Client: The target is UPF0102 protein EBU82_01130 from Bacteroidota, possibly just one domain of it. The binder is a 93-residue minibinder.

Target sequence: MLETGKWGEQQAADFLTDKGYTILTRNYRHQKAEIDLIAQSGNWIIAVEVKTRTGKQMEDPFRAITKTKQRLLIKAINEYVRSWPSPVEVRMDAISIVHHQNEVFIQHIEDAFPAF

Starting binder: SEEEDEEDLNEGDLPEAVARKFYRILLDELAEDPQDKVELRRRLREIVAEKGEVTLKDLKRAVKEVKGDEVSDEEIEAIKERAVERAREKARQ

Where is the site?

Consultant: It spans the target's helical stretch from Lys67 to Arg82, the neighbouring loop and strand around Pro87 and Glu89, and the tail from Asp111 to Phe116. The binder faces it mainly with its second and third helices. All structures and binding effects here are model predictions, not laboratory measurements. Each mutant is compared with the reference, meaning the best design so far.

Client: What does Glu16Gln do in the binder's second helix?

Consultant: It ranks higher and becomes the reference. Glu16 only grazes target Gln70, whereas Gln16 hydrogen-bonds to the backbone of target Asp111 and rests against Ala112. A neutral amide plausibly suits this acidic neighbourhood better, although binder Arg24 loses its salt bridge to Asp111.

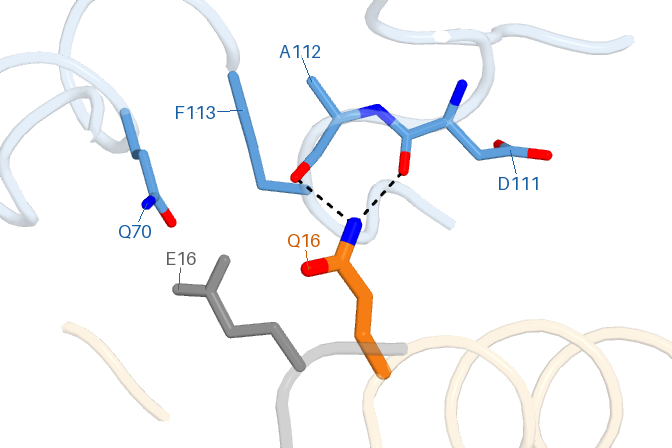
Glu16Gln near target Gln70, Asp111, Ala112 and Phe113, with the old side chain gray, the new one orange and target residues blue. Each close-up shows one of several predicted models, with close polar atoms joined by dashes; a bond that most other predictions lack is treated as absent in the text.

Client: And Arg24Tyr in the second helix, with Glu46Gln in the third?

Consultant: The pair ranks lower, so the reference stays. Arg24 lies against target Trp44 and forms a salt bridge with Glu89, while tyrosine scarcely reaches the target. Position 46 only brushes target Asn78 either way, making the lost charge pair the likelier cause.

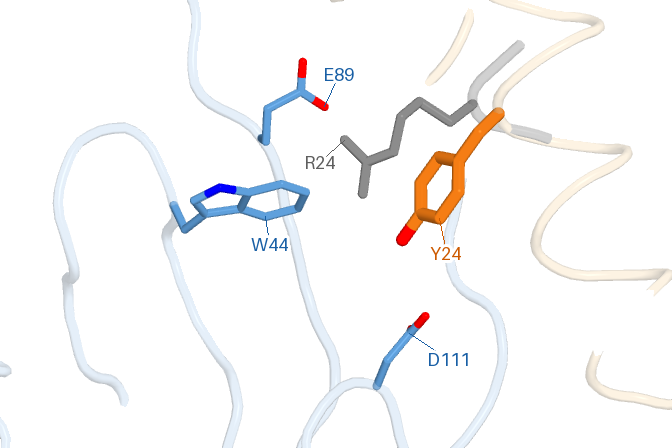
Arg24Tyr with target Trp44, Glu89 and Asp111.

Client: What about Asp13Gly in a loop, plus Val38Ala in the third helix?

Consultant: This mutant is more likely to bind, by the model, and both changes carry forward. Position 13 has no lasting target contact, and alanine touches target Pro87 as valine does. Gln16 even loses its hydrogen bond to target Asp111, so the contacts leave the gain unexplained.

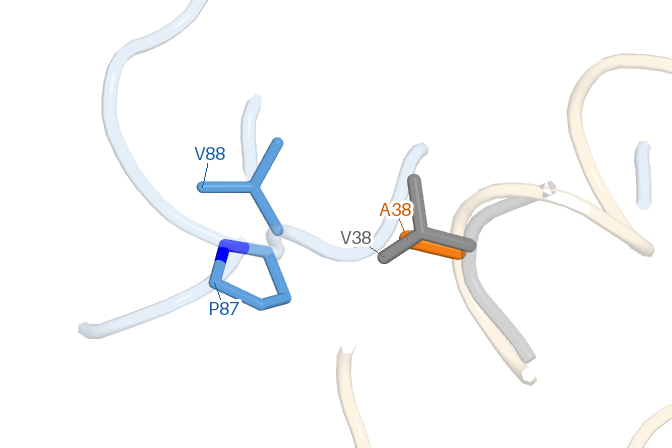
Val38Ala beside target Pro87 and Val88.

Client: How do Arg42Asn and Ala49Val fare, both in the third helix?

Consultant: They rank far worse and are dropped. Asn42 loses the backbone hydrogen bond that Arg42 makes with target Asn78. Val49 keeps alanine's contacts with target Arg71 and Lys75 and adds Ile74, but binder Val48 loses Ile74. The branched side chain may crowd the facing helices, though either change could be responsible.

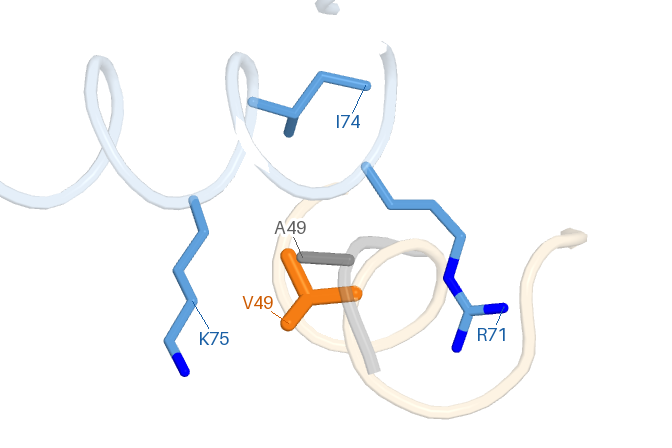
Ala49Val against target Arg71, Ile74 and Lys75.

Client: Asp8Pro, in the binder's early loop?

Consultant: It ranks about the same, and the reference stands. Neither residue contacts the target consistently, so removing the charge and stiffening the backbone here seem to matter little.

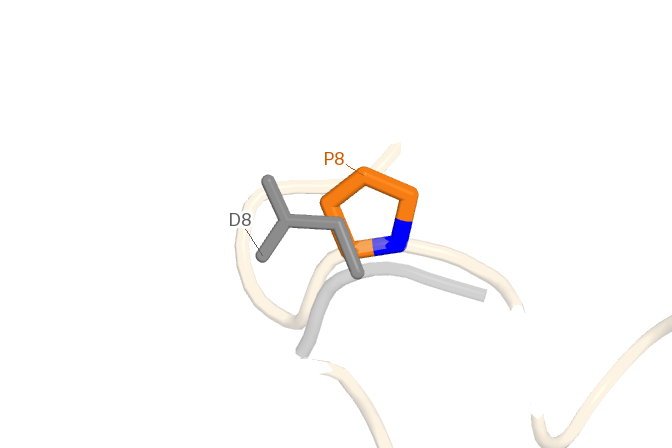
Asp8Pro, with no target residue near enough to draw.

Client: What happens with Arg45Lys in the third helix?

Consultant: It is predicted to weaken binding greatly and is set aside. Arg45 packs against target Ile74, Asn78, Val90 and Phe116, and hydrogen-bonds to Asn78 and the Phe116 backbone. Lysine still touches Phe116 but pairs with target Glu89, and the binder shifts position. Positive charge alone apparently cannot replace arginine's flat guanidinium group with its several hydrogen-bond donors.

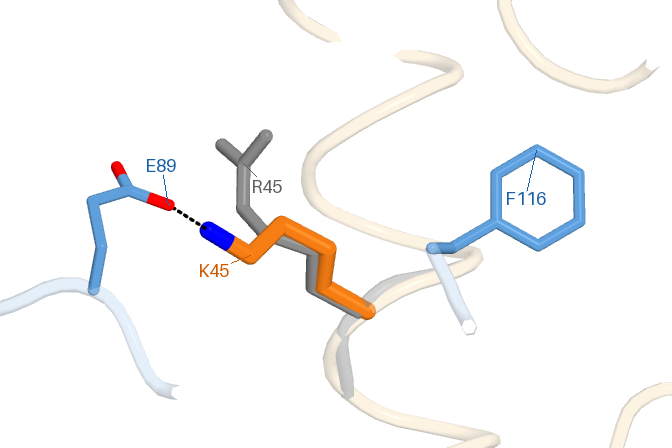
Arg45Lys with target Glu89 and Phe116, the old binder overlaid on the new pose.

Client: And Leu27Trp in the second helix, together with Ala49Glu?

Consultant: That mutant ranks much lower, leaving the reference in place. Trp27 meets target Phe116 as leucine does, and Glu49 adds a hydrogen bond to target Asn78 and a salt bridge to Arg82. However, binder Pro34 and Ala38 both come away from target Pro87. Extra bulk at either position may disturb the overall fit.

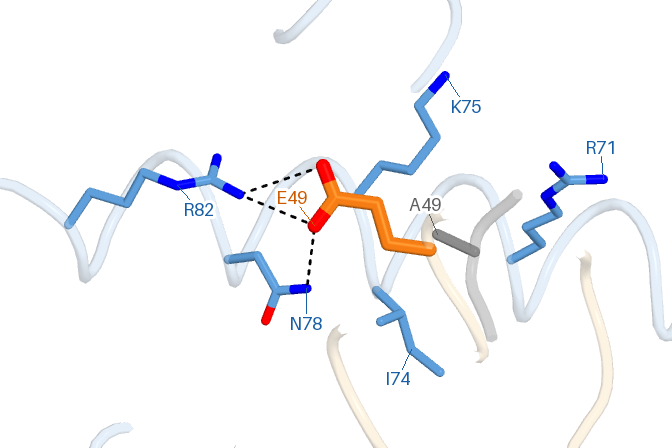
Ala49Glu among target Arg71, Ile74, Lys75, Asn78 and Arg82.

Client: What about Glu50Asp, further along the third helix?

Consultant: Predicted binding is essentially unchanged, so Glu50 stays. Both residues hydrogen-bond to target Arg71 through their backbone, which a shorter side chain can leave intact.

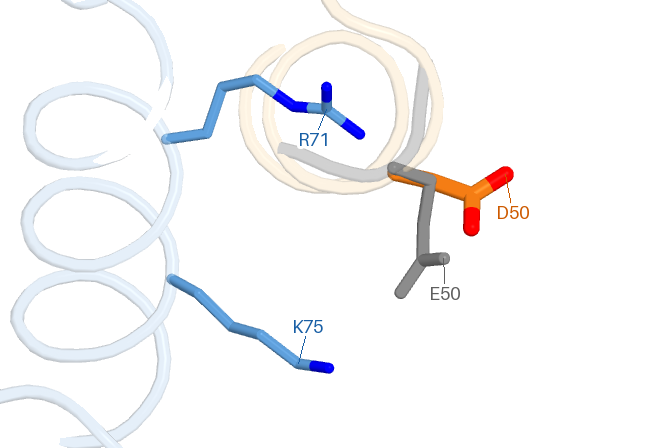
Glu50Asp near target Arg71 and Lys75.

Client: How does Arg45Gln do?

Consultant: It is far less likely to bind, by the model, and is not kept. Glutamine still touches target Ile74 and Asn78 and hydrogen-bonds to the Ala115 backbone, but it loses Val90, Phe116 and both of arginine's hydrogen bonds. It seems too short to tie the target's helix to its tail in the same way.

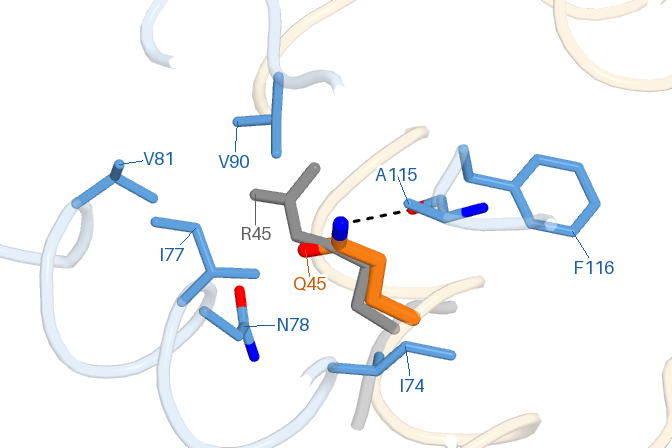
Arg45Gln amid target Ile74, Asn78, Val90, Ala115 and Phe116.

Client: Arg41Glu with Val48Asp, both in the third helix?

Consultant: They rank far worse, and the reference holds. Arg41 and Val48 both lie against target Phe116, with Val48 also touching Ile74. The mutant has no reliably predicted placement, so its contacts are unknown. Burying carboxylates against these hydrophobic residues is probably costly.

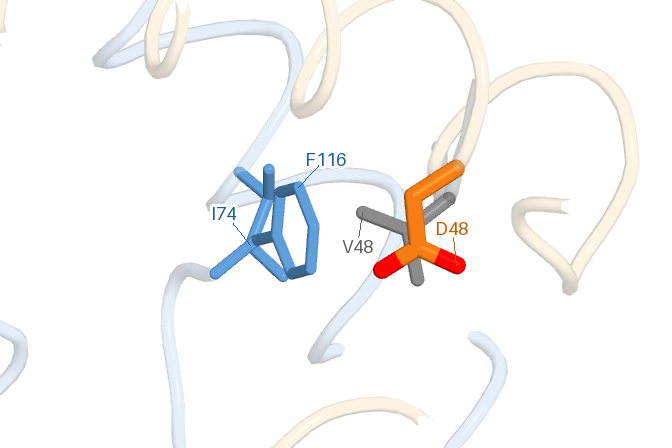
Val48Asp beside target Ile74 and Phe116.

Client: What of Tyr23Lys in the second helix, with Ala38Phe?

Consultant: Together they are predicted to strengthen binding, and this mutant becomes the reference. Phe38 extends alanine's contact with target Pro87 to Val81 and Val88, a hydrophobic patch suited to a broad ring. Lys23 keeps tyrosine's contact with target Phe116 but gives up Pro114. Binder Asn10 now reaches both of those, and Glu11 pairs with target Lys67, so the gain may have several sources.

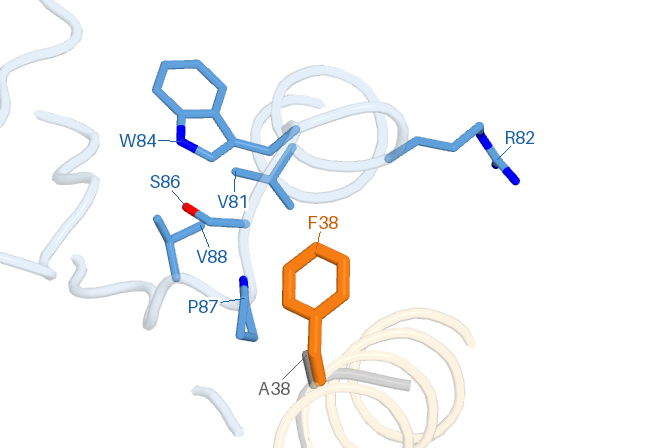
Ala38Phe beside target Val81, Pro87 and Val88.

Client: And the loop change Asn10Ser, with Arg24His?

Consultant: The combination ranks worse and is discarded. Serine lets go of target Pro114 and Phe116, while the shorter, mostly neutral histidine loses the salt bridge to target Glu89. Either loss could account for it.

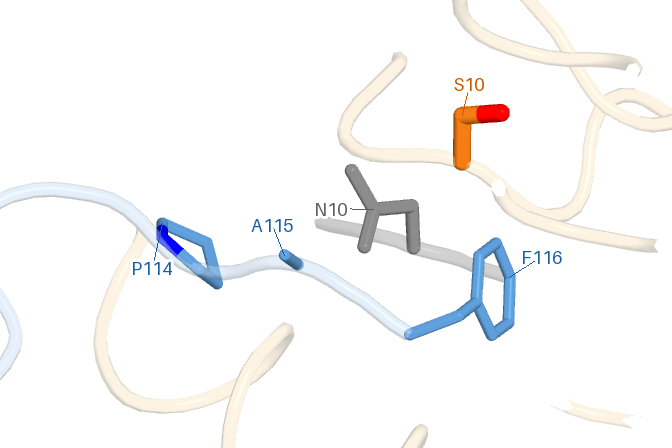
Asn10Ser near target Pro114, Ala115 and Phe116.

Client: Arg45Leu, plus Val54Leu in the loop after the third helix?

Consultant: This is predicted to weaken binding, so neither carries forward. Position 54 touches target Phe116 either way. Leu45 packs against target Ile74, Asn78, Ala115 and Phe116, but misses Val90 and has no side-chain hydrogen-bond donor. That suggests packing replaces only part of what arginine provides.

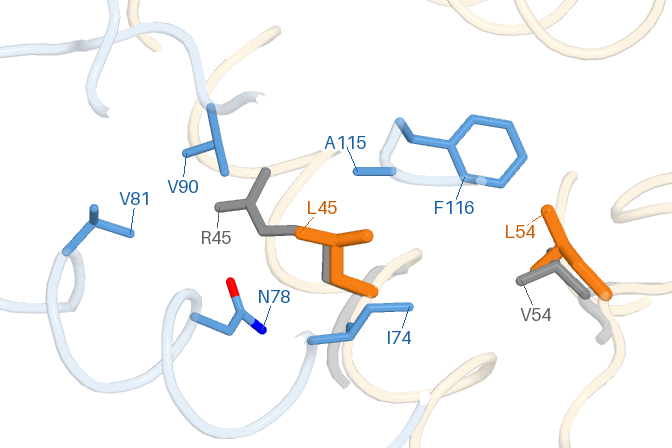
Arg45Leu and Val54Leu with target Ile74, Asn78, Val90, Ala115 and Phe116.

Client: What about Leu9Phe in the early loop, with Gln16Leu?

Consultant: The mutant ranks roughly level with the reference, which stays. Leu9 only skims target Phe116, and Phe9 finds no stable contact. Leu16 trades the hydrogen bond to the target's Asp111 backbone for packing against Pro114, while binder Arg20 takes up that backbone bond. The exchanges may cancel out.

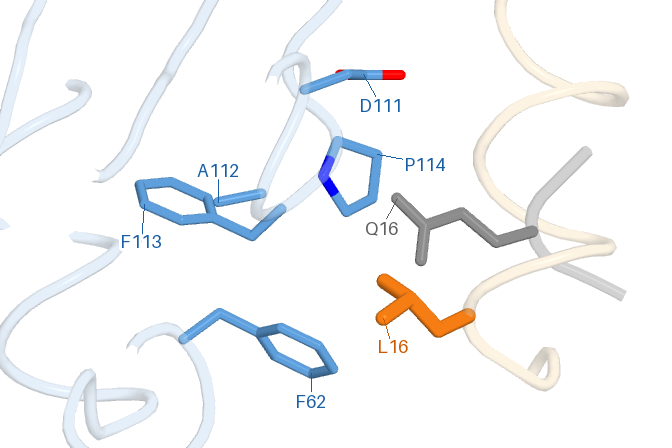
Gln16Leu near target Asp111, Ala112, Phe113 and Pro114.

Client: How about Gln35Leu and Phe38Leu in the third helix?

Consultant: They rank far lower and are left out. Leu35 settles against target Pro87, which glutamine hardly reaches. Leu38 keeps target Pro87 and Val88 and adds Glu89, but loses Val81. Binder Leu27 also leaves target Phe116, and binder Pro34 leaves Pro87, so the ring may help seat both helices.

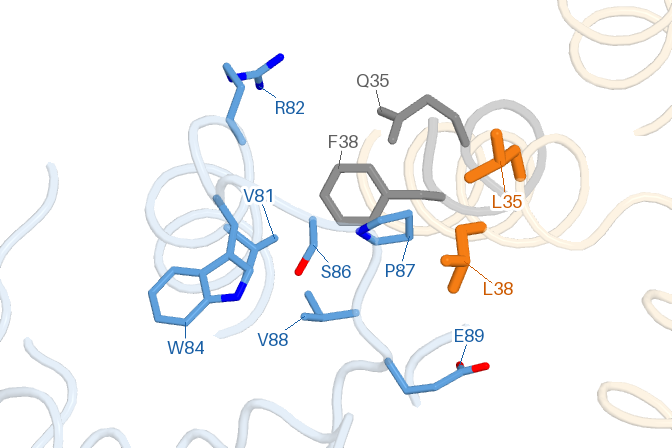
Phe38Leu and Gln35Leu near target Val81, Pro87, Val88 and Glu89.

Client: Leu27Phe with Arg42Gln?

Consultant: Binding is about equally likely, by the model, and the reference is retained. Phe27 meets target Phe116 as leucine does. Gln42 keeps the backbone hydrogen bond to target Asn78, losing both the packing against Arg82 and the like charge beside it, which may balance out.

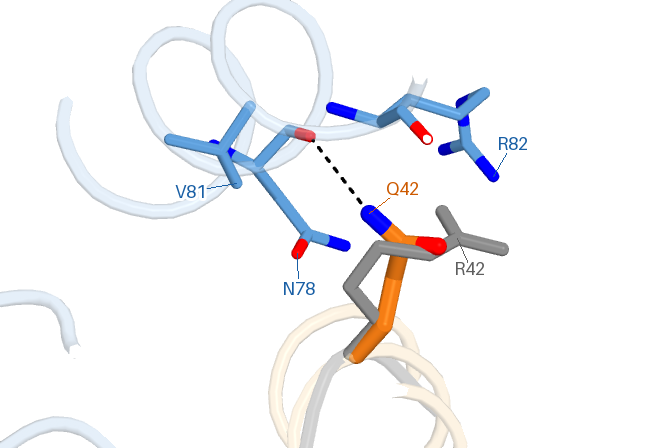
Arg42Gln near target Asn78, Val81 and Arg82.

Client: What happens with Gln16Glu and Val48Ala?

Consultant: The mutant is less likely to bind, by the model, and is not adopted. Glu16 loses the hydrogen bond to target Asp111 and restores a negative charge nearby, while the small Ala48 no longer reaches target Phe116. The earlier single change at 16 suggests glutamate contributes, but alanine's share is unknown.

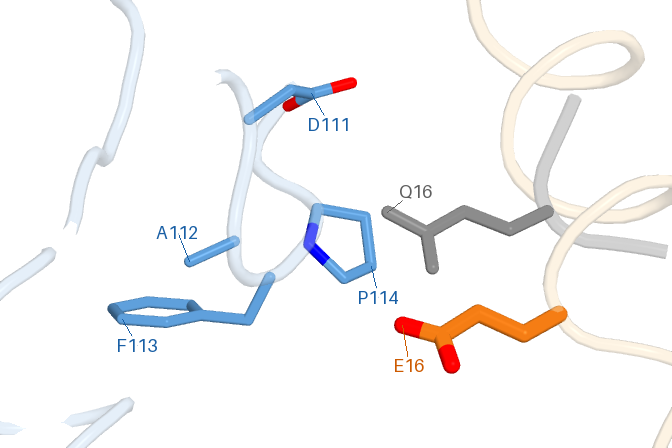
Gln16Glu beside target Asp111, Ala112, Phe113 and Pro114.

Client: And Phe38Glu?

Consultant: It ranks lower, so Phe38 remains. Glutamate touches target Pro87 but loses Val81 and Val88, and binder Leu27 leaves target Phe116. As a lone change, it supports the idea that this patch prefers a hydrophobic ring to a charge.

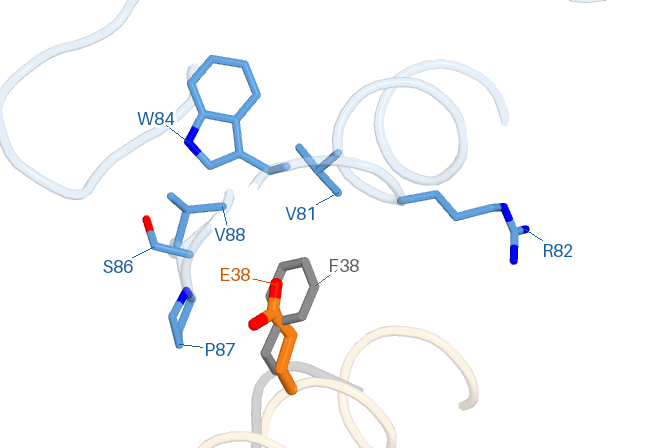
Phe38Glu near target Val81, Pro87 and Val88.

Client: What about Phe38Leu with Glu50Ile?

Consultant: That pair is predicted to weaken binding sharply and is not kept. Ile50 preserves the backbone hydrogen bond to target Arg71. Leu38 holds only target Pro87, and binder Leu27 and Pro34 again lose their contacts. The repeated pattern points to the missing ring, though Ile50 may contribute.

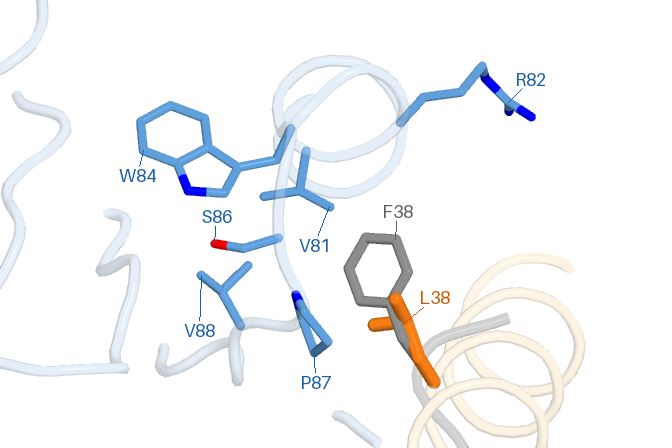
Phe38Leu with target Val81, Pro87 and Val88.

Client: Which design comes out best?

Consultant: The one carrying Asp13Gly, Glu16Gln, Tyr23Lys and Val38Phe. It ranks far better than the start, and its interface is predicted with confidence.

Final binder: SEEEDEEDLNEGGLPQAVARKFKRILLDELAEDPQDKFELRRRLREIVAEKGEVTLKDLKRAVKEVKGDEVSDEEIEAIKERAVERAREKARQ

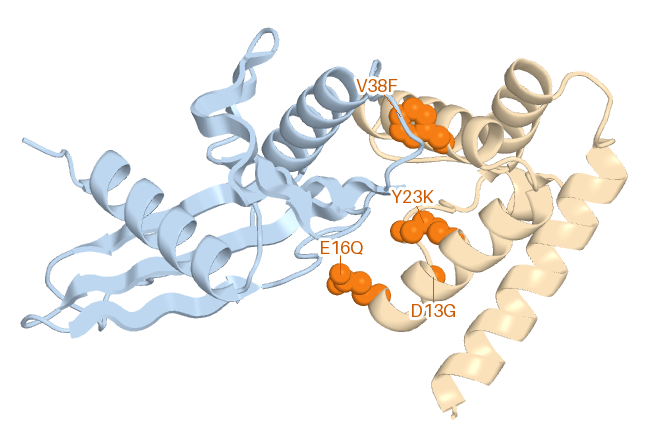
The final complex, with the target pale blue, the binder pale orange and the side chains that differ from the start as orange spheres.

Client: So what does this target want from a binder?

Consultant: The predictions favor arginine at binder position 45, packing between the target's helix and tail while hydrogen-bonding to Asn78 and the Phe116 backbone. They also favor phenylalanine at 38, covering target Val81, Pro87 and Val88, and a neutral residue at 16, near Asp111. Target Phe116 is best kept surrounded by nonpolar surface, supplied by binder Leu27, Leu44, Val48 and Val54 and the long stems of Lys23 and Arg41.

Less certainly, since the evidence comes from paired changes, they favor arginine at 24 for target Glu89 and a small alanine at 49. Binder positions 8, 27, 42 and 50 tolerate some substitutions. Avoid replacing Arg45, even with lysine, giving up the ring at 38, or putting acidic side chains against the target's hydrophobic surfaces.